# Designing a minibinder for a Chelatococcus reniformis monooxygenase

The target is a monooxygenase from Chelatococcus reniformis.

Target sequence: MRKGQPMPVLLIVSYVPSEAQEAIAAADRRASAERINALDGFRWKFWVREAAAGTRGGVYLFDSLEAARAWGEPTRERLSAAGGREVTIRYLDFDEALSAVNHAPF

Starting binder: SERRSRREIVQAVREAAERLLELFEKSDNPRDYEEYLDFAIDMLAYVRANGGDEEEEEDAAGSSASQ

The predicted pose of the binder on its target:
């Protein structure tokens, strides 16, 4: 397959939430989830947490690195400003052929 | 005690909202950063609901509900 289009990108977000972030999480999460459906190049998101590390986050799929960065870099700032700690943002390419063998949704 | 802890949480939420508003105001393209404003609004709504009157029993009853 010839590539004339940007490659899709996984955006991985992780952070240790502040008390402020935990306090509003239940009331805010559905509204936030609905708003992100409108992001340019957005395909889907898993809302994730890791109990052992005390983190929350997301695994997103975007149409391109440009789309992923347009959301991910402001998100880094926003999470830190709200008091989040250990904020990490990763942008990952993935092997579409191998991932399709395992039925990854892309 | 617990009432002080709730006041501390509400204050932390208010401060977070203020920082998000600062980010929104400093953004070069506010349309690209409307999420800062949306989150600040959500946080201020929390402050309004939980920190308006510390003497209200509704705050205690509300906190027993599912926070």
């Amino acid at each position: 397959m010839r590539k004339g289009q940007p490659m899709p990108v996984l955006l991985i977000v992780s952070y240790v939430p502040s008390e402020a972030q935990e306090a509003i999480a239940a009331a805010d999460r559905r509204a936030s989830a609905e708003r992100i459906n409108a992001l340019d190049g957005f395909r889907w998101k898993f809302w994730v947490r890791e109990a052992a590390a005390g983190t929350r986050g997301g695994v997103y799929l975007f149409d391109s690195l440009e789309a992923a960065r347009a959301w991910g870099e402001p998100t880094r700032e926003r999470l830190s400003a709200a008091g989040g700690r250990e904020v990490t943002i990763r942008y990952l390419d993935f092997d579409e052929a191998l991932s399709a063998v395992n039925h990854a949704p892309f | 005690s617990e009432r002080r802890s709730r006041r501390e949480i509400v204050q932390a939420v208010r401060e977070a909202a203020e920082r998000l508003l600062e980010l929104f105001e400093k953004s070069d393209n506010p349309r690209d950063y409307e999420e800062y404003l949306d989150f600040a609004i959500d946080m201020l709504a929390y402050v309004r609901a939980n920190g308006g009157d510390e003497e209200e029993e509704e705050d205690a009853a509300g906190s027993s509900a599912s926070q």

All structures and binding effects here are computed predictions, not measurements.

## Candidate 1

What do the binder changes L20K, E35D, F39M and D42L do to affinity for the target?

Prediction: They reduce it. In the starting binder, L20 and F39 rest against target R78, while E35 and D42 form salt bridges with target R35. All four are replaced at once, and no reliable pose emerges to show which matters. The starting design remains the running best.

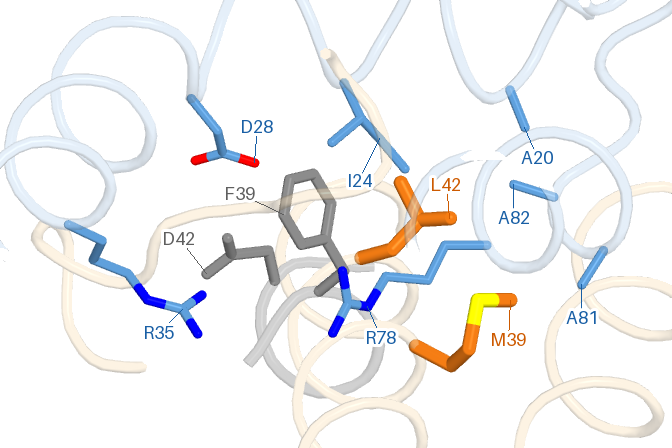
D42L and F39M near target D28, R35 and R78, with old side chains gray, new ones orange and target residues blue. The close-ups each come from a single predicted structure, whose polar contacts are dashed; the text goes by what most predictions agree on, which may be fewer bonds.

## Candidate 2

Is it true that R19M, L23E, E35Y and F39I would impair recognition of the target?

Prediction: True, recognition suffers, and the candidate is dropped. Binder R19 hydrogen-bonds to the backbone of target A81, which methionine's side chain cannot do. L23E also puts an acid where leucine touches target E77. Either could hurt, but the new pose is too uncertain to tell.

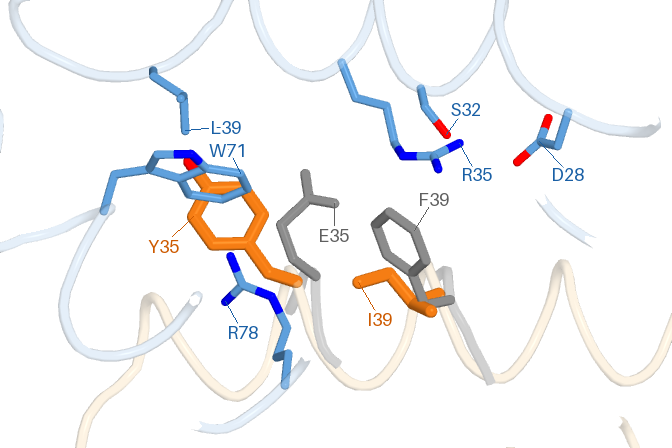
E35Y and F39I beside target R35, W71 and R78.

## Candidate 3

With A12Q and F39D in the binder, would the complex be more or less stable?

Prediction: Less stable, so neither is kept. Binder A12 only grazes target A20, whereas F39 lies against target D28, S32 and R78. Losing that broad aromatic surface may be the cost, though there is no dependable pose to confirm it.

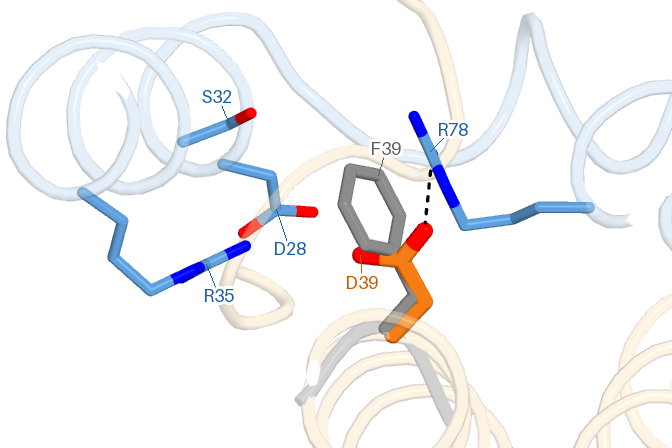
F39D among target D28, S32, R35 and R78.

## Candidate 4

What's the verdict on I9Y with Y36D?

Prediction: Unfavorable, with weaker binding, and the running best stands. Binder I9 hardly reaches the target, but Y36 covers target P74 and R78 and hydrogen-bonds to E77 and the P74 backbone. A short aspartate probably cannot span that patch. The variant's own contacts remain unresolved.

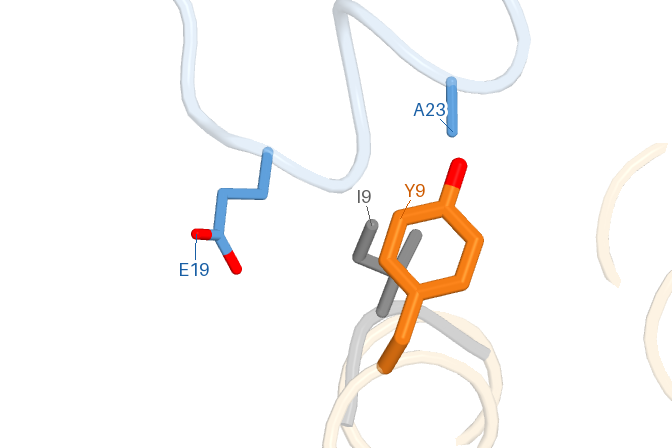
I9Y near target E19 and A23, with the variant laid onto the earlier design's pose.

## Candidate 5

Do L23I and Y33L raise binding?

Prediction: They don't; they lower it and are discarded. Binder L23 sits against target E77 and A81, and Y33 against target P74. Both replacements are hydrophobic, so shape may matter here, but the model cannot place this binder with confidence.

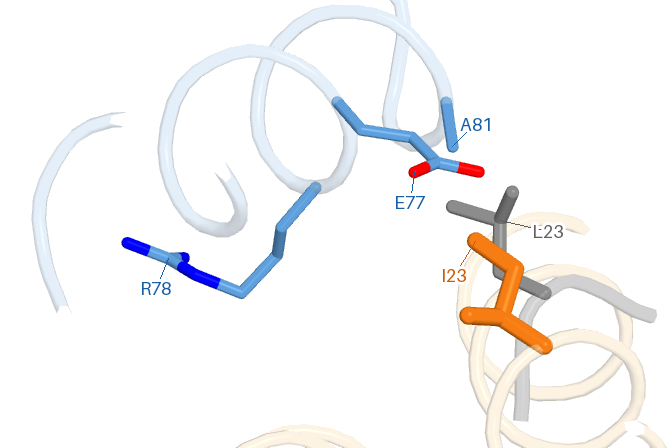
L23I beside target E77, R78 and A81.

## Candidate 6

Would a variant with L23N and Q67M outcompete the running best for the target?

Prediction: No, plausibly it would lose, so it is set aside. Binder Q67, at the chain's end, has no lasting target contact. That casts suspicion on the polar asparagine replacing leucine against target E77 and A81, although no trustworthy pose backs this up.

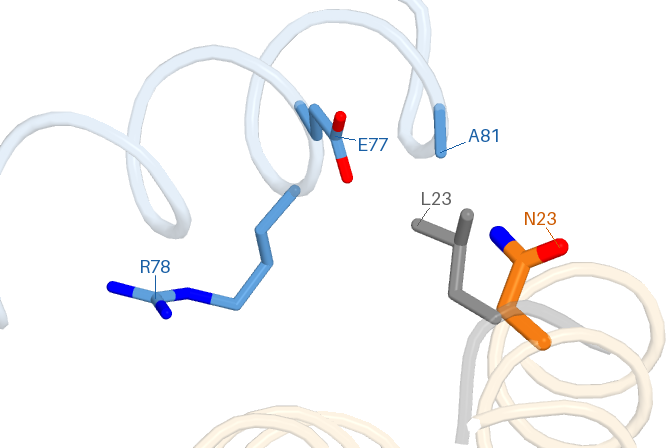
L23N next to target E77, R78 and A81.

## Candidate 7

What do E35L and M43Y do to affinity?

Prediction: They raise it greatly, and this becomes the running best. On the binder's second helix, position 35 gives up its salt bridge to target R35, and the leucine nestles against target W71 and P74. Y43 keeps methionine's contact with target I24 and also reaches A82.

Nearby, binder F39 gains target W71, and binder D32 meets target P74 as Y33 leaves it. Binder Y36 loses both hydrogen bonds but now leans on target E77. Broader nonpolar contact seems to outweigh the lost polar bonds, though the two changes share the credit.

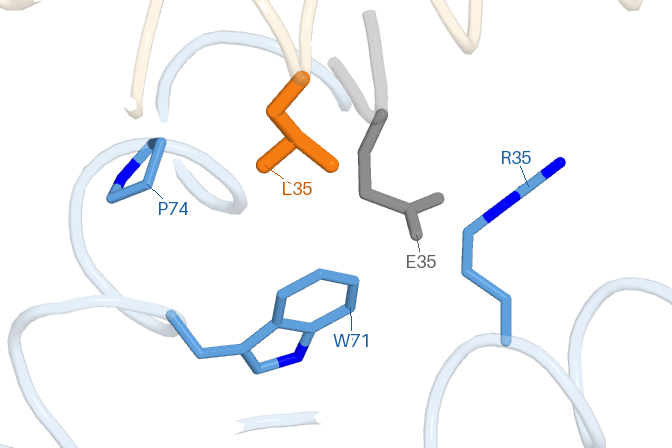
E35L with target R35, W71 and P74.

## Candidate 8

Is it true that R19Y, L20Y, R31M and F39V would impair recognition?

Prediction: True, and severely, so none carries forward. The old residues all touch the target: R19 at A81, L20 at R78, R31 at A70, and F39 at W71 and R78. Two new rings and a smaller residue at 39 could spoil the fit, but without a credible pose the cause stays open.

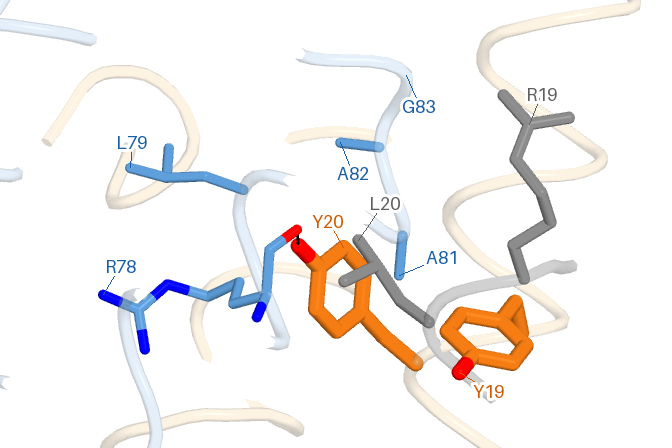
L20Y and R19Y near target R78, A81 and A82.

## Candidate 9

Would A12Q, L20F, E34R and E58D make the complex more or less stable?

Prediction: More stable, and all four join the running best. On the first helix, Q12 hydrogen-bonds to target E19, which alanine only brushed. F20 extends leucine's contact with target R78 to A81 and A82, small residues that leave room for a ring. Binder L23 loses target A81, while binder D38 gains target R35.

Positions 34 and 58 make no steady target contact, so Q12 and F20 are the likelier contributors, though neither is tested alone.

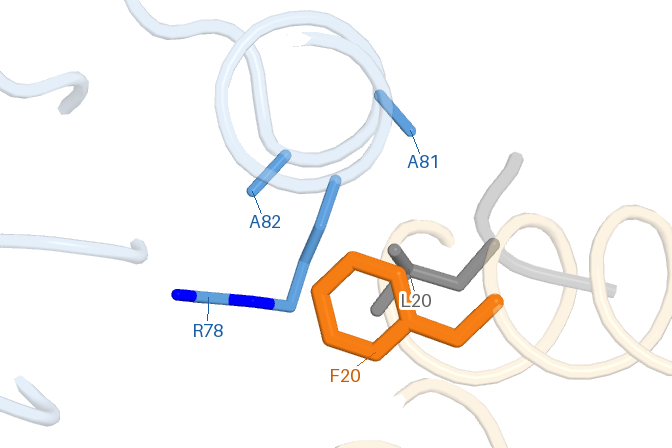
L20F against target R78, A81 and A82.

## Candidate 10

What's the verdict on R4L with V10L?

Prediction: Strongly unfavorable, with much weaker binding, so the pair is rejected. Neither old residue holds a target contact. L4 now touches target E19 and makes a backbone hydrogen bond with it, while L10 stays out of the interface. However, binder Q12 loses its bond to target E19, and binder Y36 and D38 lose target R78 and R35. The new contact apparently fails to repay these losses.

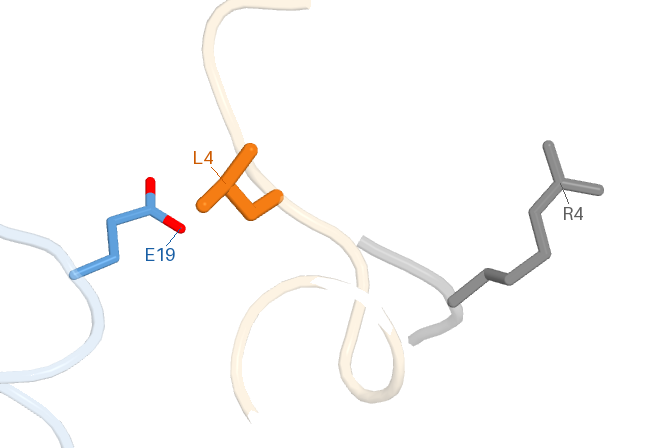
R4L beside target E19, with the old binder laid onto the new pose.

## Candidate 11

Does pairing R4L with F39D raise binding?

Prediction: It doesn't; binding falls sharply, and the running best is retained. Binder R4 is not a steady partner for the target, but F39 lies across target W71 and R78. No convincing pose forms. Each change has appeared in a losing candidate already, so neither can be singled out.

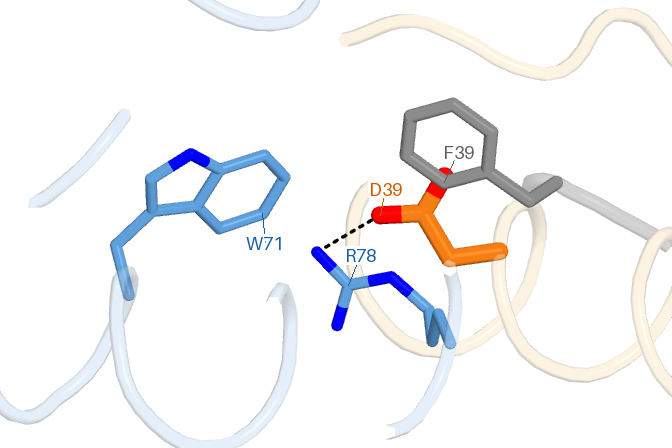
F39D near target W71 and R78.

## Candidate 12

Would a variant with V13A and D42I outcompete the running best?

Prediction: No, plausibly it would lose by a wide margin, and it goes no further. Binder V13 fits against target A20 and I24, whereas alanine just skims A20. I42 gives up aspartate's hydrogen bond to target S32 and salt bridge to R35, and scarcely reaches target I24 and D28.

The binder shifts, gaining contacts around target E19 and A20 while its D32 and Y36 leave target P74. Loosening two sites together may be what unseats it.

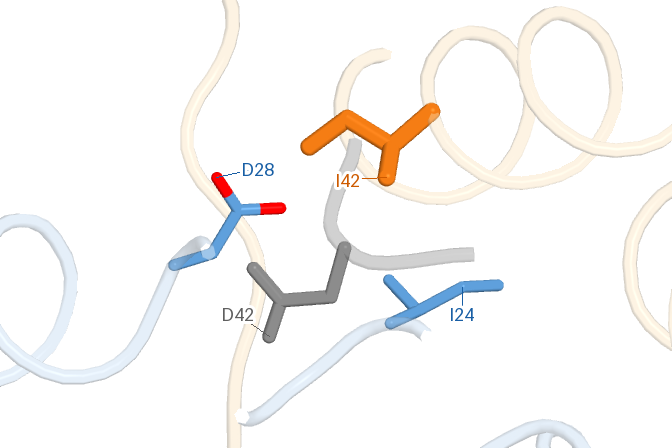
D42I near target I24 and D28, with the old binder laid onto the new pose.

## Candidate 13

What do L35W and Y46S do to affinity?

Prediction: They reduce it greatly and are not adopted. Binder L35 fits among target W71, P74 and R78, where tryptophan may be too bulky. Serine removes the ring that covers target A23 and I24. With the pose uncertain, crowding and lost contact are both possible.

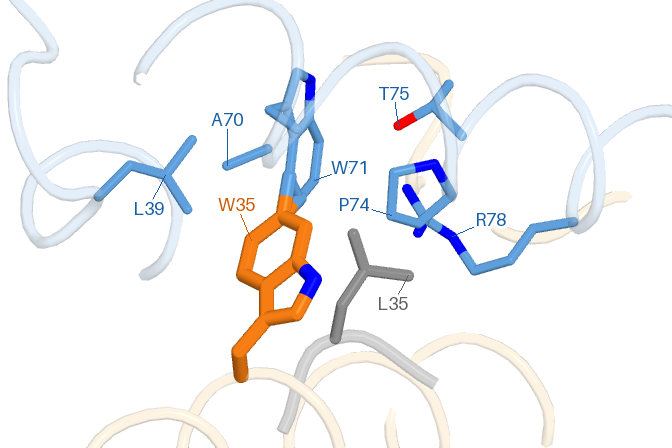
L35W among target W71, P74 and R78.

## Candidate 14

Is it true that F39D with A61T would impair recognition?

Prediction: True, recognition is badly impaired, and the running best holds. Binder A61 lies in the tail with no steady target contact. This points toward the loss of F39's ring from target W71 and R78, though the model finds no firm pose.

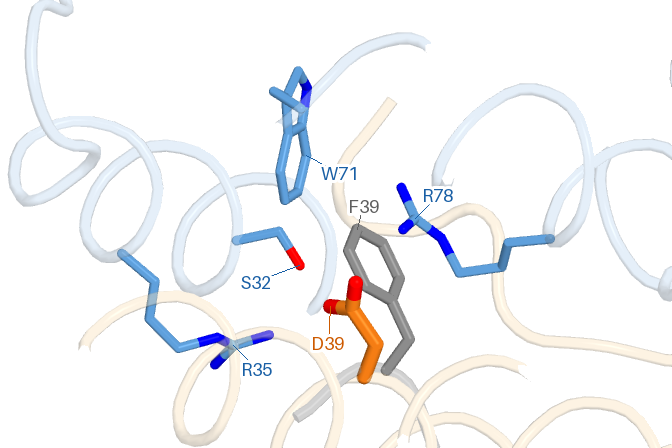
F39D with target S32, R35, W71 and R78.

## Candidate 15

Would R31Y and L35I make the complex more or less stable?

Prediction: About equally stable, so the running best is unchanged. I35 meets the same target residues as leucine: W71, P74 and R78. Y31 exchanges arginine's contact with target A70 for a faint one with target D40, and binder D32 loses target P74. Position 35 appears to accept either medium-sized aliphatic side chain.

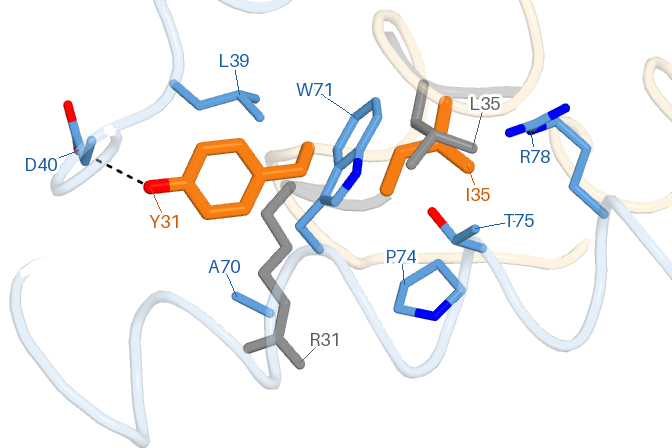
L35I and R31Y near target D40, A70, W71 and P74.

## Candidate 16

What's the verdict on V13A with F39D?

Prediction: Neutral. Binding is about unchanged, and the pair is not taken up. A13 has only a light touch on target A20 and I24, but the binder shifts and D39 forms a salt bridge with target R78. Binder I9 gains target E19, binder Q12 bonds to the backbone of target A20, and binder D38 loses target R35.

Aspartate at 39 thus seems tolerable when a shifted pose gives it a partner. The contacts do not explain why two changes from losing candidates break even together.

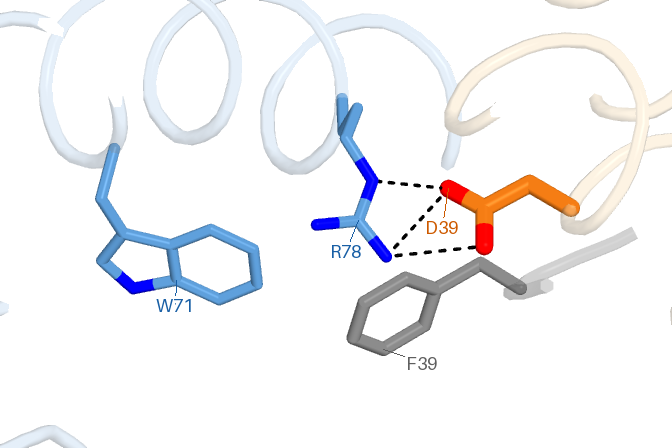
F39D beside target W71 and R78.

## Candidate 17

Do F24R and D42I raise binding?

Prediction: They do, and both enter the running best. Binder position 24 has no steady target contact before or after. I42 trades aspartate's bonds to target S32 and R35 for nonpolar contact with R35, presumably along its carbon chain, and binder D38 loses that arginine.

D42I fared badly alongside V13A, so isoleucine may need V13 to keep the binder seated. An indirect benefit from F24R is also possible.

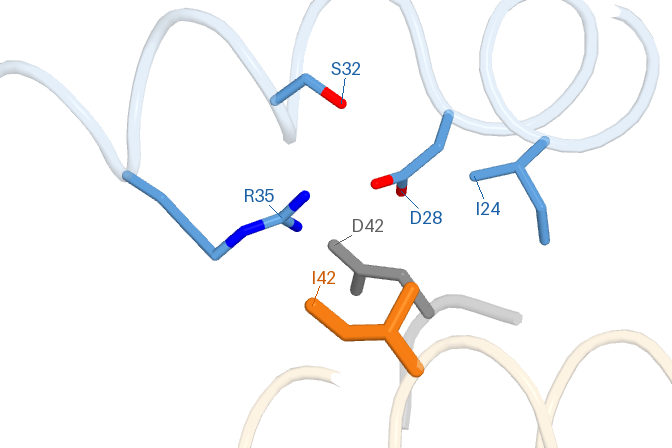
D42I with target I24, D28, S32 and R35.

## What the target wants

Candidate 17 is the best overall, with a confidently modelled interface and predicted binding far better than at the start. It carries A12Q, L20F, F24R, E34R, E35L, D42I, M43Y and E58D.

Final binder: SERRSRREIVQQVREAAERFLELREKSDNPRDYRLYLDFAIIYLAYVRANGGDEEEEDDAAGSSASQ

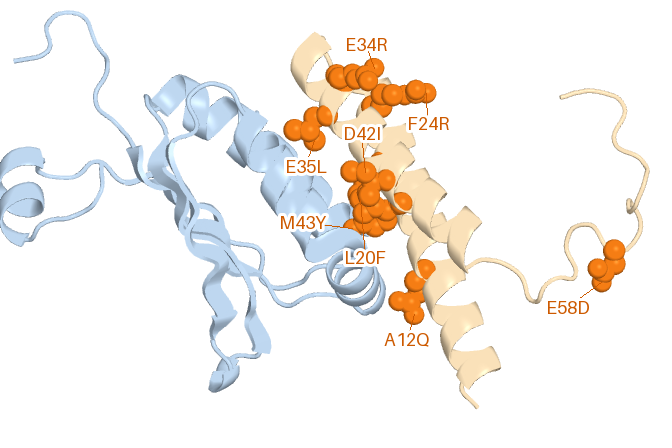
The whole final complex, with the target pale blue, the binder pale orange and side chains that differ from the start as orange spheres.

The predictions favor two binder helices laying mostly nonpolar side chains across the target's helices. On the first, they favor valine at 13 against target A20 and I24, a small A16 against target A82, phenylalanine at 20 over target R78, A81 and A82, and leucine at 23 beside target E77. Binder Q12 and R19 add hydrogen bonds to target E19 and the A81 backbone.

On the second helix, they favor leucine or isoleucine at 35 against target W71 and P74. Aromatic rings surround it and continue along the helix: Y36 on target P74, F39 on W71 and R78, Y43 on I24 and A82, and Y46 on A23, I24 and A27. Isoleucine can serve at 42 with V13 in place, so salt bridges to target R35 appear dispensable.

The predictions lean against polar residues at 23, large rings at 35, shrinking the aromatics at 36, 39 or 46, and leucine at 4. Aspartate at 39 at best breaks even. Because every candidate combines changes, these preferences are inferences, and each may depend on the residues around it.